The target is acylphosphatase from Vampirovibrio: MSSKNATDMLVAKRIIVSGKVQGVGFRYGLAEVARGLHIWGWCRNVPDGTVEAFLQGEAGRMAQVLEWIRQGPPGARVQQVRIEDQAVLEPMLEETIQVFEIRR

The starting antibody Fv, numbered sequentially along each chain (H: marks heavy-chain residues, L: light-chain residues, and target residues have no prefix): VH: EVQLQQSGTVLARPGASVKMSCEASGYTFTVSFAHWLKKRPGQGLEWIGTISQNGTFISYNQRFKGKAKLTAVTSTSTAYMELSSLTNEDSAVYYCTRLLFDDDTDAEFVYWGQGTTLTVSS VL: DIQMTQTTSSLSASLGDRVTISCRASQDISDLLTWYQQKPDGTVKLLIYYADTLASGVPSRFSGSGSGTDYSLTISNLEQEDVANYFCQQSKNGPRTFGGGTKLEIK

Predicted complex (target, then binder):
């Protein structure tokens, strides 16, 4: 039986979110969404005022996370979302990457 | 300060549907996810699902897909859960909780509603 | 689904005691473990998140520890106000799941 969707199911992205995105609960909202959708990775506040994230997971679920990111939590004002494709990390070799982490 | 007020006790017959509410007030945090939980006597809590305050993100426990439907109304800060095709197994106390986050202090806050008791009897 | 087990359903201790409540996950949850306190009047408070981070306003006599699949909540210098039911919860992925609770009483 052919698994036509198997190879396009796993993607990785690096994300930079600009705007009023710190101090508004963005990292926690992103963590809640990502964990609920089985998206792995991390996010952090960057000193320049942006939120940086690395996301890895199934492409359809990634699209849902990205849609949430474009809106942000109610207090955020997202101006730009830069998305850069990344190499997929092997789950069996990166045990810690199987969790979504808020970096402080 | 922060209050989660859930709708009142429900008595229902098998096969019916019920819609419960959870209204939030008294908070200034910018992120709020409502979580719905089921508690039966002698059993632990079960997570039913999660909805964002504007209803644009919903995640269900697979065991409750088709049983529970979550909605939200942002203007009243109210989350809703509808349970359909009720059976005796649906008799429980249902809790609404809200996760809030203070980005300035990295503090996390979780608030619970008082619970809604549902009794399904033939 | 990740199952959370609290093998002790009730615990009785004296004022001033140090007590430890255990919680085990069916698979690694990478420190995404939360502890809640439910008082006899039904109110629930967050105590610990990320396995060992004390929530705002929680007395320092509460602490969390553990990793992987095994986690603990420790209450030092037990006080009467600590009479409560204590639940663990995982949030690593999939449905959030809870331990069955440990009811703490003062003898």
């Amino acid at each position: 039986m052919s698994s036509k969707n198997a190879t396009d199911m796993l993607v990785a992205k690096r994300i930079i979110v600009s705007g009023k995105v710190q101090g508004v609960g963005f990292r926690y909202g992103l963590a809640e969404v990502a964990r609920g959708l089985h998206i792995w990775g991390w996010c952090r506040n960057v000193p320049d005022g942006t939120v940086e994230a690395f996301l890895q997971g199934e492409a359809g679920r990634m699209a849902q996370v990205l849609e949430w990111i474009r809106q942000g939590p109610p207090g955020a004002r997202v101006q730009q979302v830069r998305i850069e494709d990344q190499a997929v990390l092997e789950p069996m070799l990166e045990e810690t990457i199987q969790v979504f982490e808020i970096r402080r | 300060e922060v209050q989660l007020q859930q709708s009142g006790t429900v008595l229902a017959r098998p096969g019916a549907s019920v819609k419960m509410s959870c209204e939030a007030s008294g908070y200034t945090f910018t992120v709020s996810f409502a979580h719905w939980l089921k508690k039966r006597p002698g059993q632990g809590l079960e997570w039913i699902g999660t909805i964002s305050q504007n209803g644009t993100f919903i995640s269900y426990n697979q065991r409750f897909k088709g049983k529970a439907k979550l909605t939200a109304v942002t203007s009243t800060s109210t989350a809703y859960m509808e349970l359909s095709s009720l059976t005796n197994e649906d008799s429980a106390v249902y809790y609404c909780t809200r996760l809030l986050f203070d980005d300035d202090t990295d503090a996390e806050f979780v608030y619970w509603g008082q619970g809604t008791t549902l009794t399904v009897s033939s | 689904d990740i199952q959370m087990t609290q093998t002790t359903s009730s615990l009785s201790a004296s004022l001033g005691d140090r007590v430890t409540i255990s919680c085990r996950a069916s698979q690694d949850i990478s420190d995404l473990l939360t502890w809640y306190q439910q008082k006899p009047d039904g109110t629930v408070k967050l105590l610990i998140y990320y396995a060992d981070t004390l929530a705002s306003g929680v007395p320092s006599r509460f602490s969390g520890s553990g990793s992987g699949t095994d986690y603990s909540l420790t209450i030092s210098n037990l006080e009467q106000e600590d009479v409560a039911n204590y639940f663990c919860q995982q949030s690593k992925n999939g449905p959030r799941t809870f331990g069955g609770g440990t009811k703490l009483e003062i003898k």

Every structure and outcome here is computed rather than measured, with each verdict resting on a predicted interface instead of an experiment.

## Round 1: H:Ser32→Asp

The swap H:Ser32→Asp, in CDR-H1, is predicted to impair binding. The serine has no lasting contact with the target, yet with aspartate in its place the complex can no longer be modelled reliably. No lost contact explains this. Position 32 lies between H:Val31 and H:Phe33, which both touch the target, so a new charge here may disturb the loop that presents them. The starting design remains the parent sequence, on which the next swap is made.

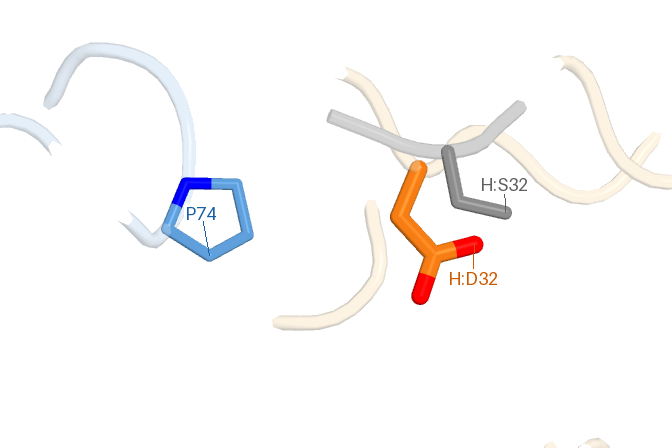
H:Ser32→Asp with target Pro74, showing the old side chain in gray, the new one in orange and the target in blue. The close-ups each come from a single predicted structure, whose polar contacts are dashed; the discussion ignores those that don't recur across predictions.

## Round 2: H:Asp106→Met

Predicted binding is impaired by H:Asp106→Met in CDR-H3. The aspartate forms salt bridges with target Arg27 and Arg104 and also rests against the latter. The methionine variant yields no dependable placement on the target. A neutral, greasy side chain cannot balance neighbouring arginines, so the missing negative charge is the likely cause. The parent sequence keeps its aspartate.

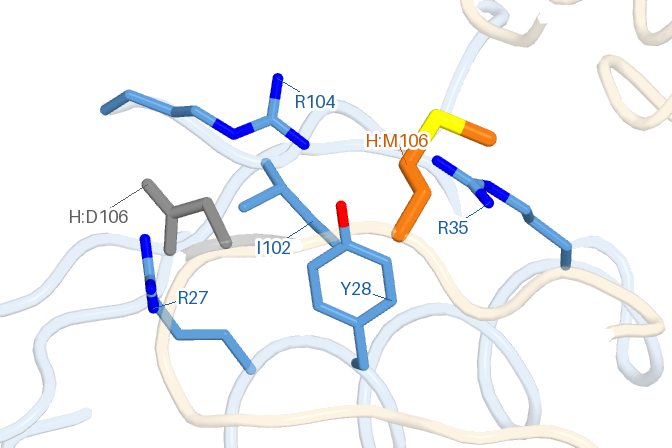
H:Asp106→Met, laid onto the parent's pose, with target Arg27, Tyr28, Arg35, Ile102 and Arg104.

## Round 3: L:Gly94→His

In CDR-L3, L:Gly94→His is predicted to improve binding greatly. Glycine only grazes target Arg35 and His38, whereas histidine lies against Gly36 in the target's helix. Because a helical glycine leaves the backbone exposed, it offers a surface that a flat ring can approach closely.

The heavy chain's contacts also shift: H:Val31, H:Phe33 and H:Leu99 all gain contact with target Tyr28, while H:Phe33 loses Val33. The benefit may therefore combine local filling with a better seating of the whole Fv. L:His94 joins the parent sequence.

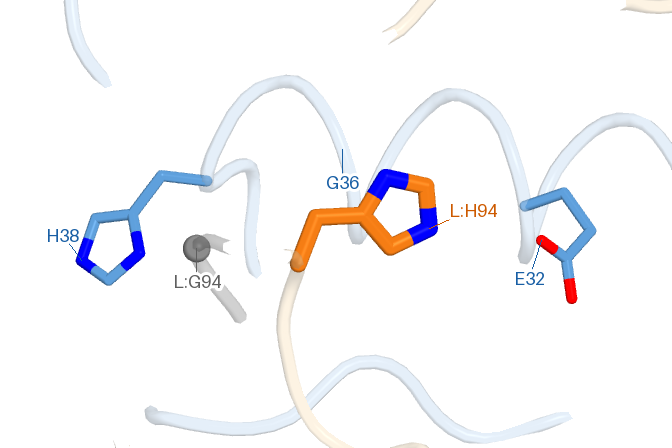
L:Gly94→His with target Glu32, Gly36 and His38.

## Round 4: H:Thr30→Asn + L:Arg96→Tyr

Together, H:Thr30→Asn + L:Arg96→Tyr are predicted to improve binding. In CDR-H1, asparagine keeps the threonine's contact with target Val24 and adds a hydrogen bond to the backbone of Gly23. In CDR-L3, the original arginine forms a salt bridge with target Glu32 but also sits near the positive Arg35. Tyrosine hydrogen-bonds to Glu32 and lies against it, plausibly satisfying the acid without repelling its neighbour. Elsewhere, L:Leu32 loses contact with Arg35.

Both swaps are carried forward, although this round cannot divide the credit between them.

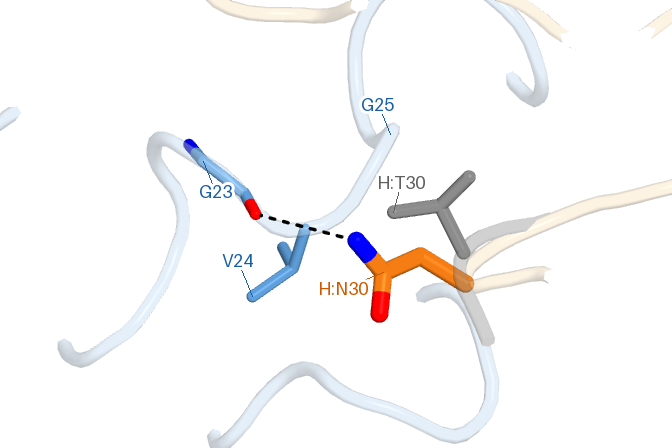
H:Thr30→Asn with target Gly23, Val24 and Gly25.

## Round 5: H:Phe33→Tyr

Adding a hydroxyl through H:Phe33→Tyr is predicted to impair binding severely. This CDR-H1 phenylalanine covers Tyr28, Gly29 and Glu32 on the target helix. Tyrosine retains Gly29 and Glu32 and even hydrogen-bonds to the Gly29 backbone, but it loses Tyr28. In CDR-H2, H:Gln53 parts from Pro74 and H:Phe57 from Leu37, while in the light chain L:His94 gains Arg35.

Making room for the hydroxyl seems to cost more in packing than the new hydrogen bond returns. Phenylalanine stays.

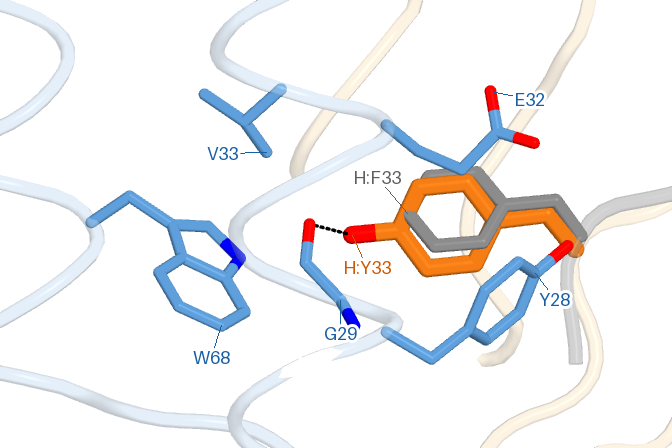
H:Phe33→Tyr with target Tyr28, Gly29, Glu32, Val33 and Trp68.

## Round 6: L:Asn93→Phe

L:Asn93→Phe, in CDR-L3, leaves predicted binding essentially unchanged. Asparagine touches target His38 and Trp40, and phenylalanine touches only His38. Next door, L:His94 gains packing and a backbone-to-backbone hydrogen bond with Arg35. However, the hydrogen bonds from H:Asn30 to the Gly23 backbone and from L:Lys92 to the Gly-free stretch of backbone at Gln98 disappear. Gains and losses may roughly cancel, and the swap is not kept.

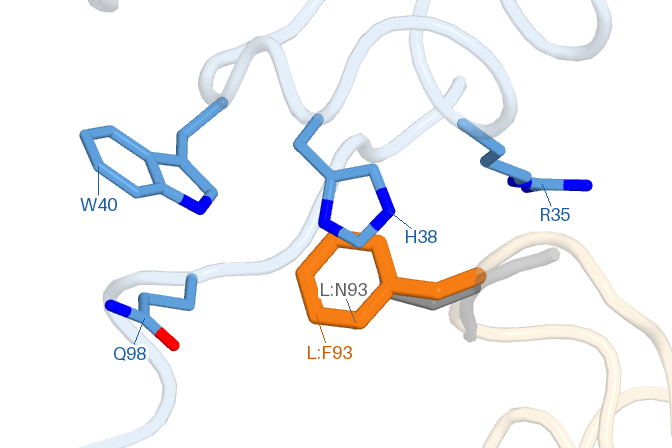
L:Asn93→Phe with target Arg35, His38, Trp40 and Gln98.

## Round 7: H:Asp102→Ser + L:Ser91→Tyr

The pair H:Asp102→Ser + L:Ser91→Tyr is predicted to impair binding. Position 102 of CDR-H3 makes no persistent target contact with either side chain. Position 91 of CDR-L3 merely brushes Arg35, even as the much larger tyrosine. Elsewhere, L:Lys92 gains contact with Val99 and H:Asn54 loses Pro74. These contacts do not clearly explain the result or show which swap is responsible, and both are dropped.

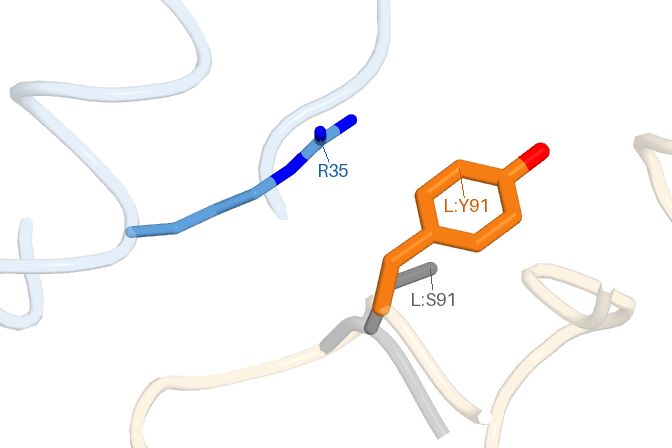
L:Ser91→Tyr with target Arg35.

## Round 8: L:Asn93→Tyr

With L:Asn93→Tyr, binding is predicted to stay about the same. Like phenylalanine, tyrosine keeps target His38 and gives up Trp40, and the hydrogen bonds from H:Asn30 to Gly23 and L:Lys92 to Gln98 are again absent. This time L:His94 gains nothing in return, which suggests that these contacts weigh little in the first place. The parent sequence is unchanged.

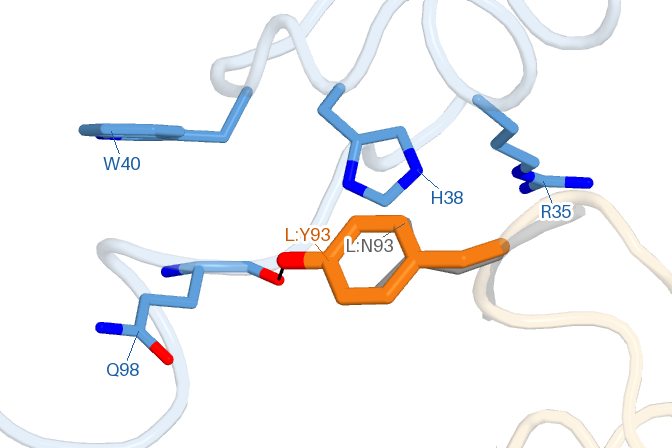
L:Asn93→Tyr with target Arg35, His38, Trp40 and Gln98.

## Round 9: H:Phe33→Thr

H:Phe33→Thr is predicted to impair binding by a wide margin. Where the phenyl ring spreads across target Tyr28, Gly29 and Glu32, threonine makes only glancing contact with Tyr28 and Glu32. A short, branched side chain apparently cannot span this face of the helix. Taken with the tyrosine result, this points to a site sensitive to both added and missing bulk. The swap is discarded.

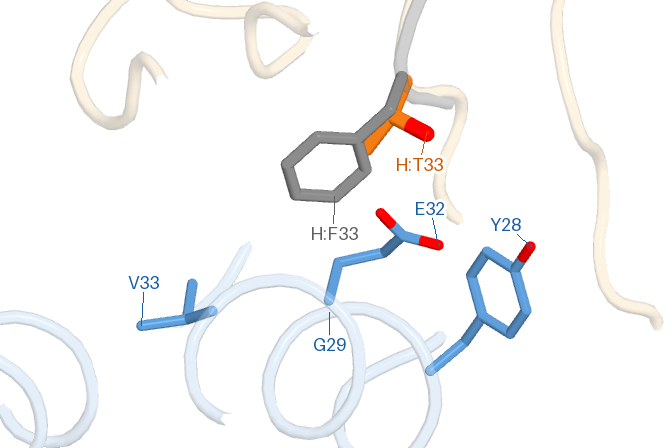
H:Phe33→Thr with target Tyr28, Gly29, Glu32 and Val33.

## Round 10: H:Phe57→Pro + L:Tyr96→Arg

Combining H:Phe57→Pro + L:Tyr96→Arg strongly impairs predicted binding. The CDR-H2 phenylalanine rests on a hydrophobic patch formed by target Val33 and Leu37, which proline fails to engage. Arginine at L:96 restores the salt bridge with Glu32 in place of tyrosine's hydrogen bond and packing. L:Lys92 also loses its bond to the Gln98 backbone.

Uncovering the patch, constraining the loop with proline and removing the tyrosine ring could all contribute, but their effects cannot be separated. Neither swap is retained.

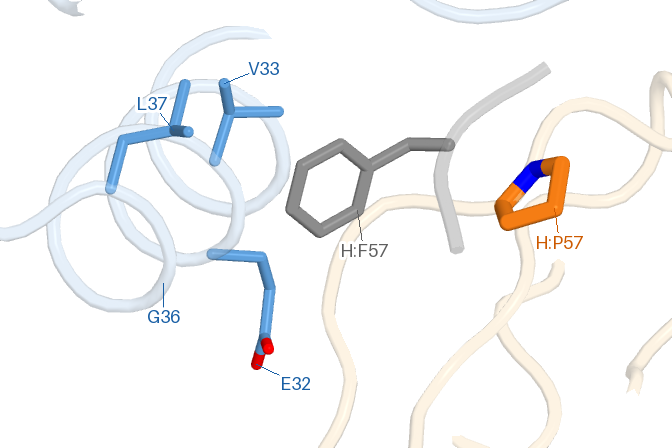
H:Phe57→Pro with target Glu32, Val33, Gly36 and Leu37.

## Round 11: H:Thr50→Met + H:Asp106→Gly

Binding is predicted to be impaired by H:Thr50→Met + H:Asp106→Gly. Position 50 in CDR-H2 scarcely reaches target Glu32 before or after the swap. Glycine at H:106 forfeits the salt bridges with Arg27 and Arg104, leaving only faint contact with Tyr28 and Arg104. H:Asn30 also lets go of Gly23 and Val24, and L:Lys92 loses its bond to Gln98.

The result agrees with round 2 in suggesting a need for the carboxylate, though the methionine may share the blame. The parent sequence stands.

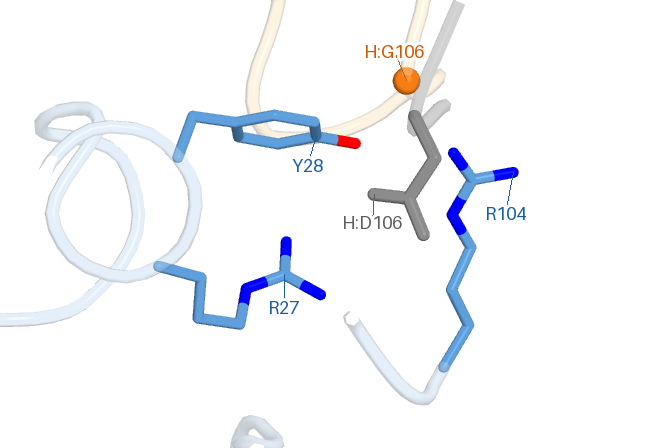
H:Asp106→Gly with target Arg27, Tyr28 and Arg104.

## Round 12: H:Val31→Thr + H:Leu99→Pro

H:Val31→Thr + H:Leu99→Pro is predicted to impair binding sharply. In the parent sequence, the CDR-H1 valine contacts target Gly25, Tyr28 and Pro73, and the CDR-H3 leucine also leans on Tyr28. The variant has no trustworthy bound arrangement, so its contacts cannot be read. Threonine brings a hydroxyl to a largely nonpolar contact, and proline may distort the base of CDR-H3. Either could be responsible, and both are left behind.

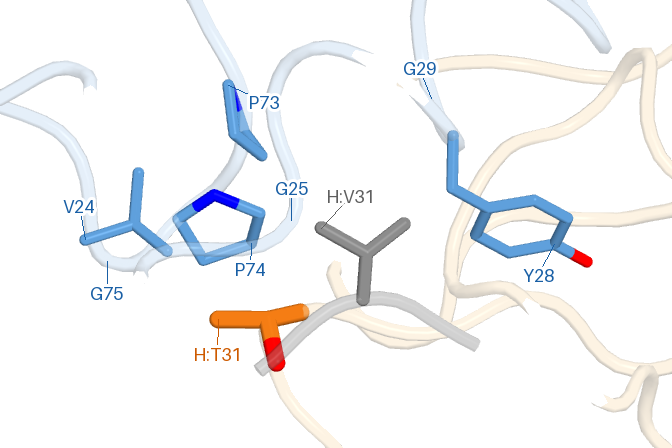
H:Val31→Thr, laid onto the parent's pose, with target residues including Gly25, Tyr28, Gly29 and Pro73.

## Round 13: H:Phe33→Arg

A large impairment of binding is predicted for H:Phe33→Arg. The parent's ring sits against target Tyr28, Gly29 and Glu32, while the arginine variant cannot be placed with any certainty. Although nearby Glu32 might seem to invite a positive charge, a flexible, strongly hydrated side chain is probably a poor substitute for a flat nonpolar face. The parent sequence again keeps phenylalanine.

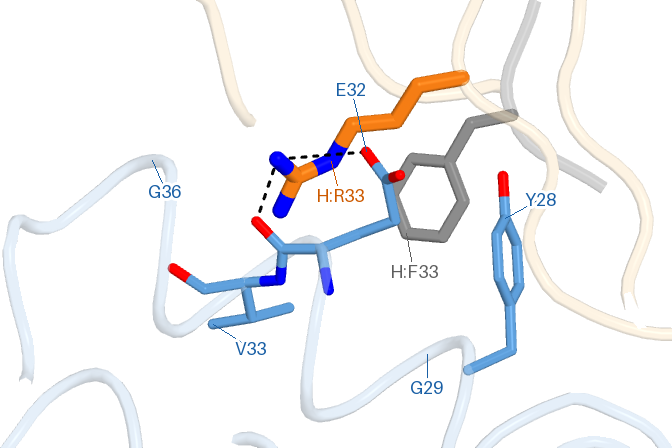
H:Phe33→Arg with target Tyr28, Gly29, Glu32, Val33 and Gly36.

## Round 14: L:Asn93→His

L:Asn93→His makes no appreciable difference to predicted binding. Histidine keeps the contact with target His38 but not with Trp40. The hydrogen bonds from H:Asn30 to Gly23 and L:Lys92 to Gln98 are lost, as is the contact of H:Gln53 with Pro74. Since phenylalanine, tyrosine and histidine fare alike, this position seems to tolerate a ring without profiting from it. Asparagine remains.

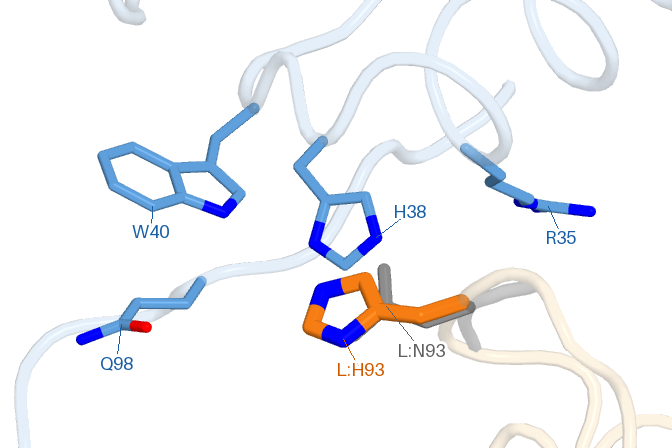
L:Asn93→His with target Arg35, His38, Trp40 and Gln98.

## Round 15: H:Val31→Tyr

The CDR-H1 swap H:Val31→Tyr is predicted to improve binding. Valine touches target Gly25, Tyr28 and Pro73. Tyrosine keeps Pro73 and trades the others for Gly29, Trp68 and Pro74. Meanwhile, H:Gln53 gives up Pro74 and L:His94 gains Arg35.

Aromatic rings pair well with proline and tryptophan, and the longer side chain appears to reach a nonpolar surface beyond the range of valine. H:Tyr31 enters the parent sequence.

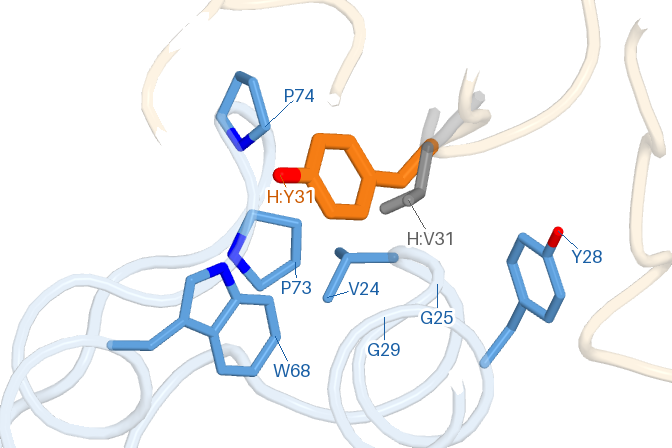
H:Val31→Tyr with target residues including Gly25, Tyr28, Gly29, Trp68, Pro73 and Pro74.

## Round 16: L:Tyr96→Trp

Enlarging the ring through L:Tyr96→Trp is predicted to impair binding greatly. Tyrosine both lies against target Glu32 and hydrogen-bonds to it, whereas tryptophan hardly meets it. Around the site, L:His94 loses Arg35, L:Leu32 exchanges Val99 for Arg35, and H:Phe33 gains Val33. The indole probably cannot put its hydrogen-bond donor where the tyrosine hydroxyl sits, and its bulk may displace its neighbours. Tyrosine is retained.

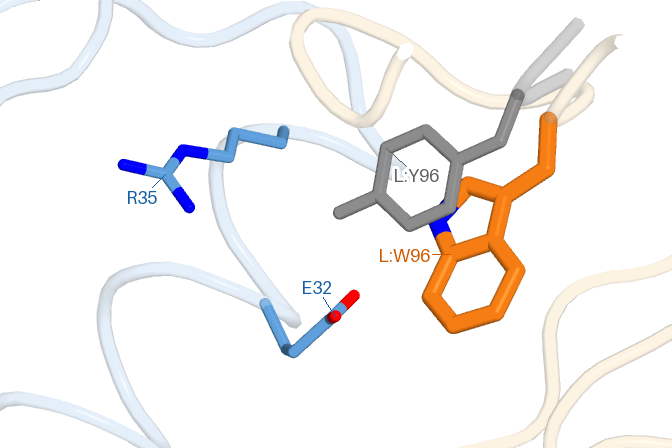
L:Tyr96→Trp with target Glu32 and Arg35.

## What the predictions favor

The best design is the parent sequence established in round 15, carrying H:Thr30→Asn + H:Val31→Tyr + L:Gly94→His + L:Arg96→Tyr. It is predicted to bind far better than the starting design, with moderate confidence in the modelled interface.

Its sequence is: VH: EVQLQQSGTVLARPGASVKMSCEASGYTFNYSFAHWLKKRPGQGLEWIGTISQNGTFISYNQRFKGKAKLTAVTSTSTAYMELSSLTNEDSAVYYCTRLLFDDDTDAEFVYWGQGTTLTVSS VL: DIQMTQTTSSLSASLGDRVTISCRASQDISDLLTWYQQKPDGTVKLLIYYADTLASGVPSRFSGSGSGTDYSLTISNLEQEDVANYFCQQSKNHPYTFGGGTKLEIK

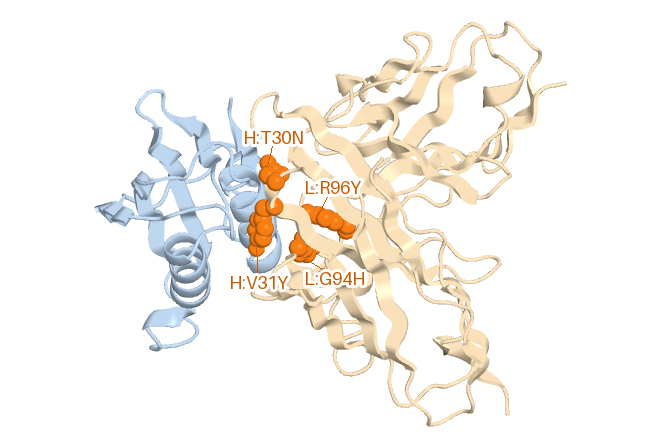
The whole final complex, with the target in pale blue, the binder in pale orange and the side chains that differ from the start as orange spheres.

The predictions favor a binder that covers the target helix from Tyr28 to Leu37 with well-fitted rings. H:Phe33 appears especially exacting, since tyrosine, threonine and arginine all fare far worse. H:Tyr31 extends the covered surface to Trp68, Pro73 and Pro74, and H:Phe57 lies over Val33 and Leu37. H:Leu99 and H:Phe101 both meet Tyr28. The case for H:Phe57 and H:Leu99 rests on paired swaps, and that for H:Phe101 on modelled contacts alone.

Around target Glu32 and Arg35, polar rings are preferred. Histidine at L:94 gives the largest predicted gain, and in the final model it touches Glu32, Arg35 and Gly36 and hydrogen-bonds to Glu32. L:Tyr96 bonds to the same acid without bringing a positive charge near Arg35. At target Arg27 and Arg104, the favored chemistry is acidic: H:Asp106 bridges both arginines, while H:Asp103, which is never varied, pairs with Arg27 and bonds to the backbone of Gly23 and Val24.

The predictions argue against replacing H:Phe33, removing the charge at H:106, or placing aspartate at H:32 or tryptophan at L:96. Less directly, they also disfavor proline at H:57 or H:99. Rings at L:93 bring no benefit, so added bulk seems to help only where its shape and polarity match the target surface within reach.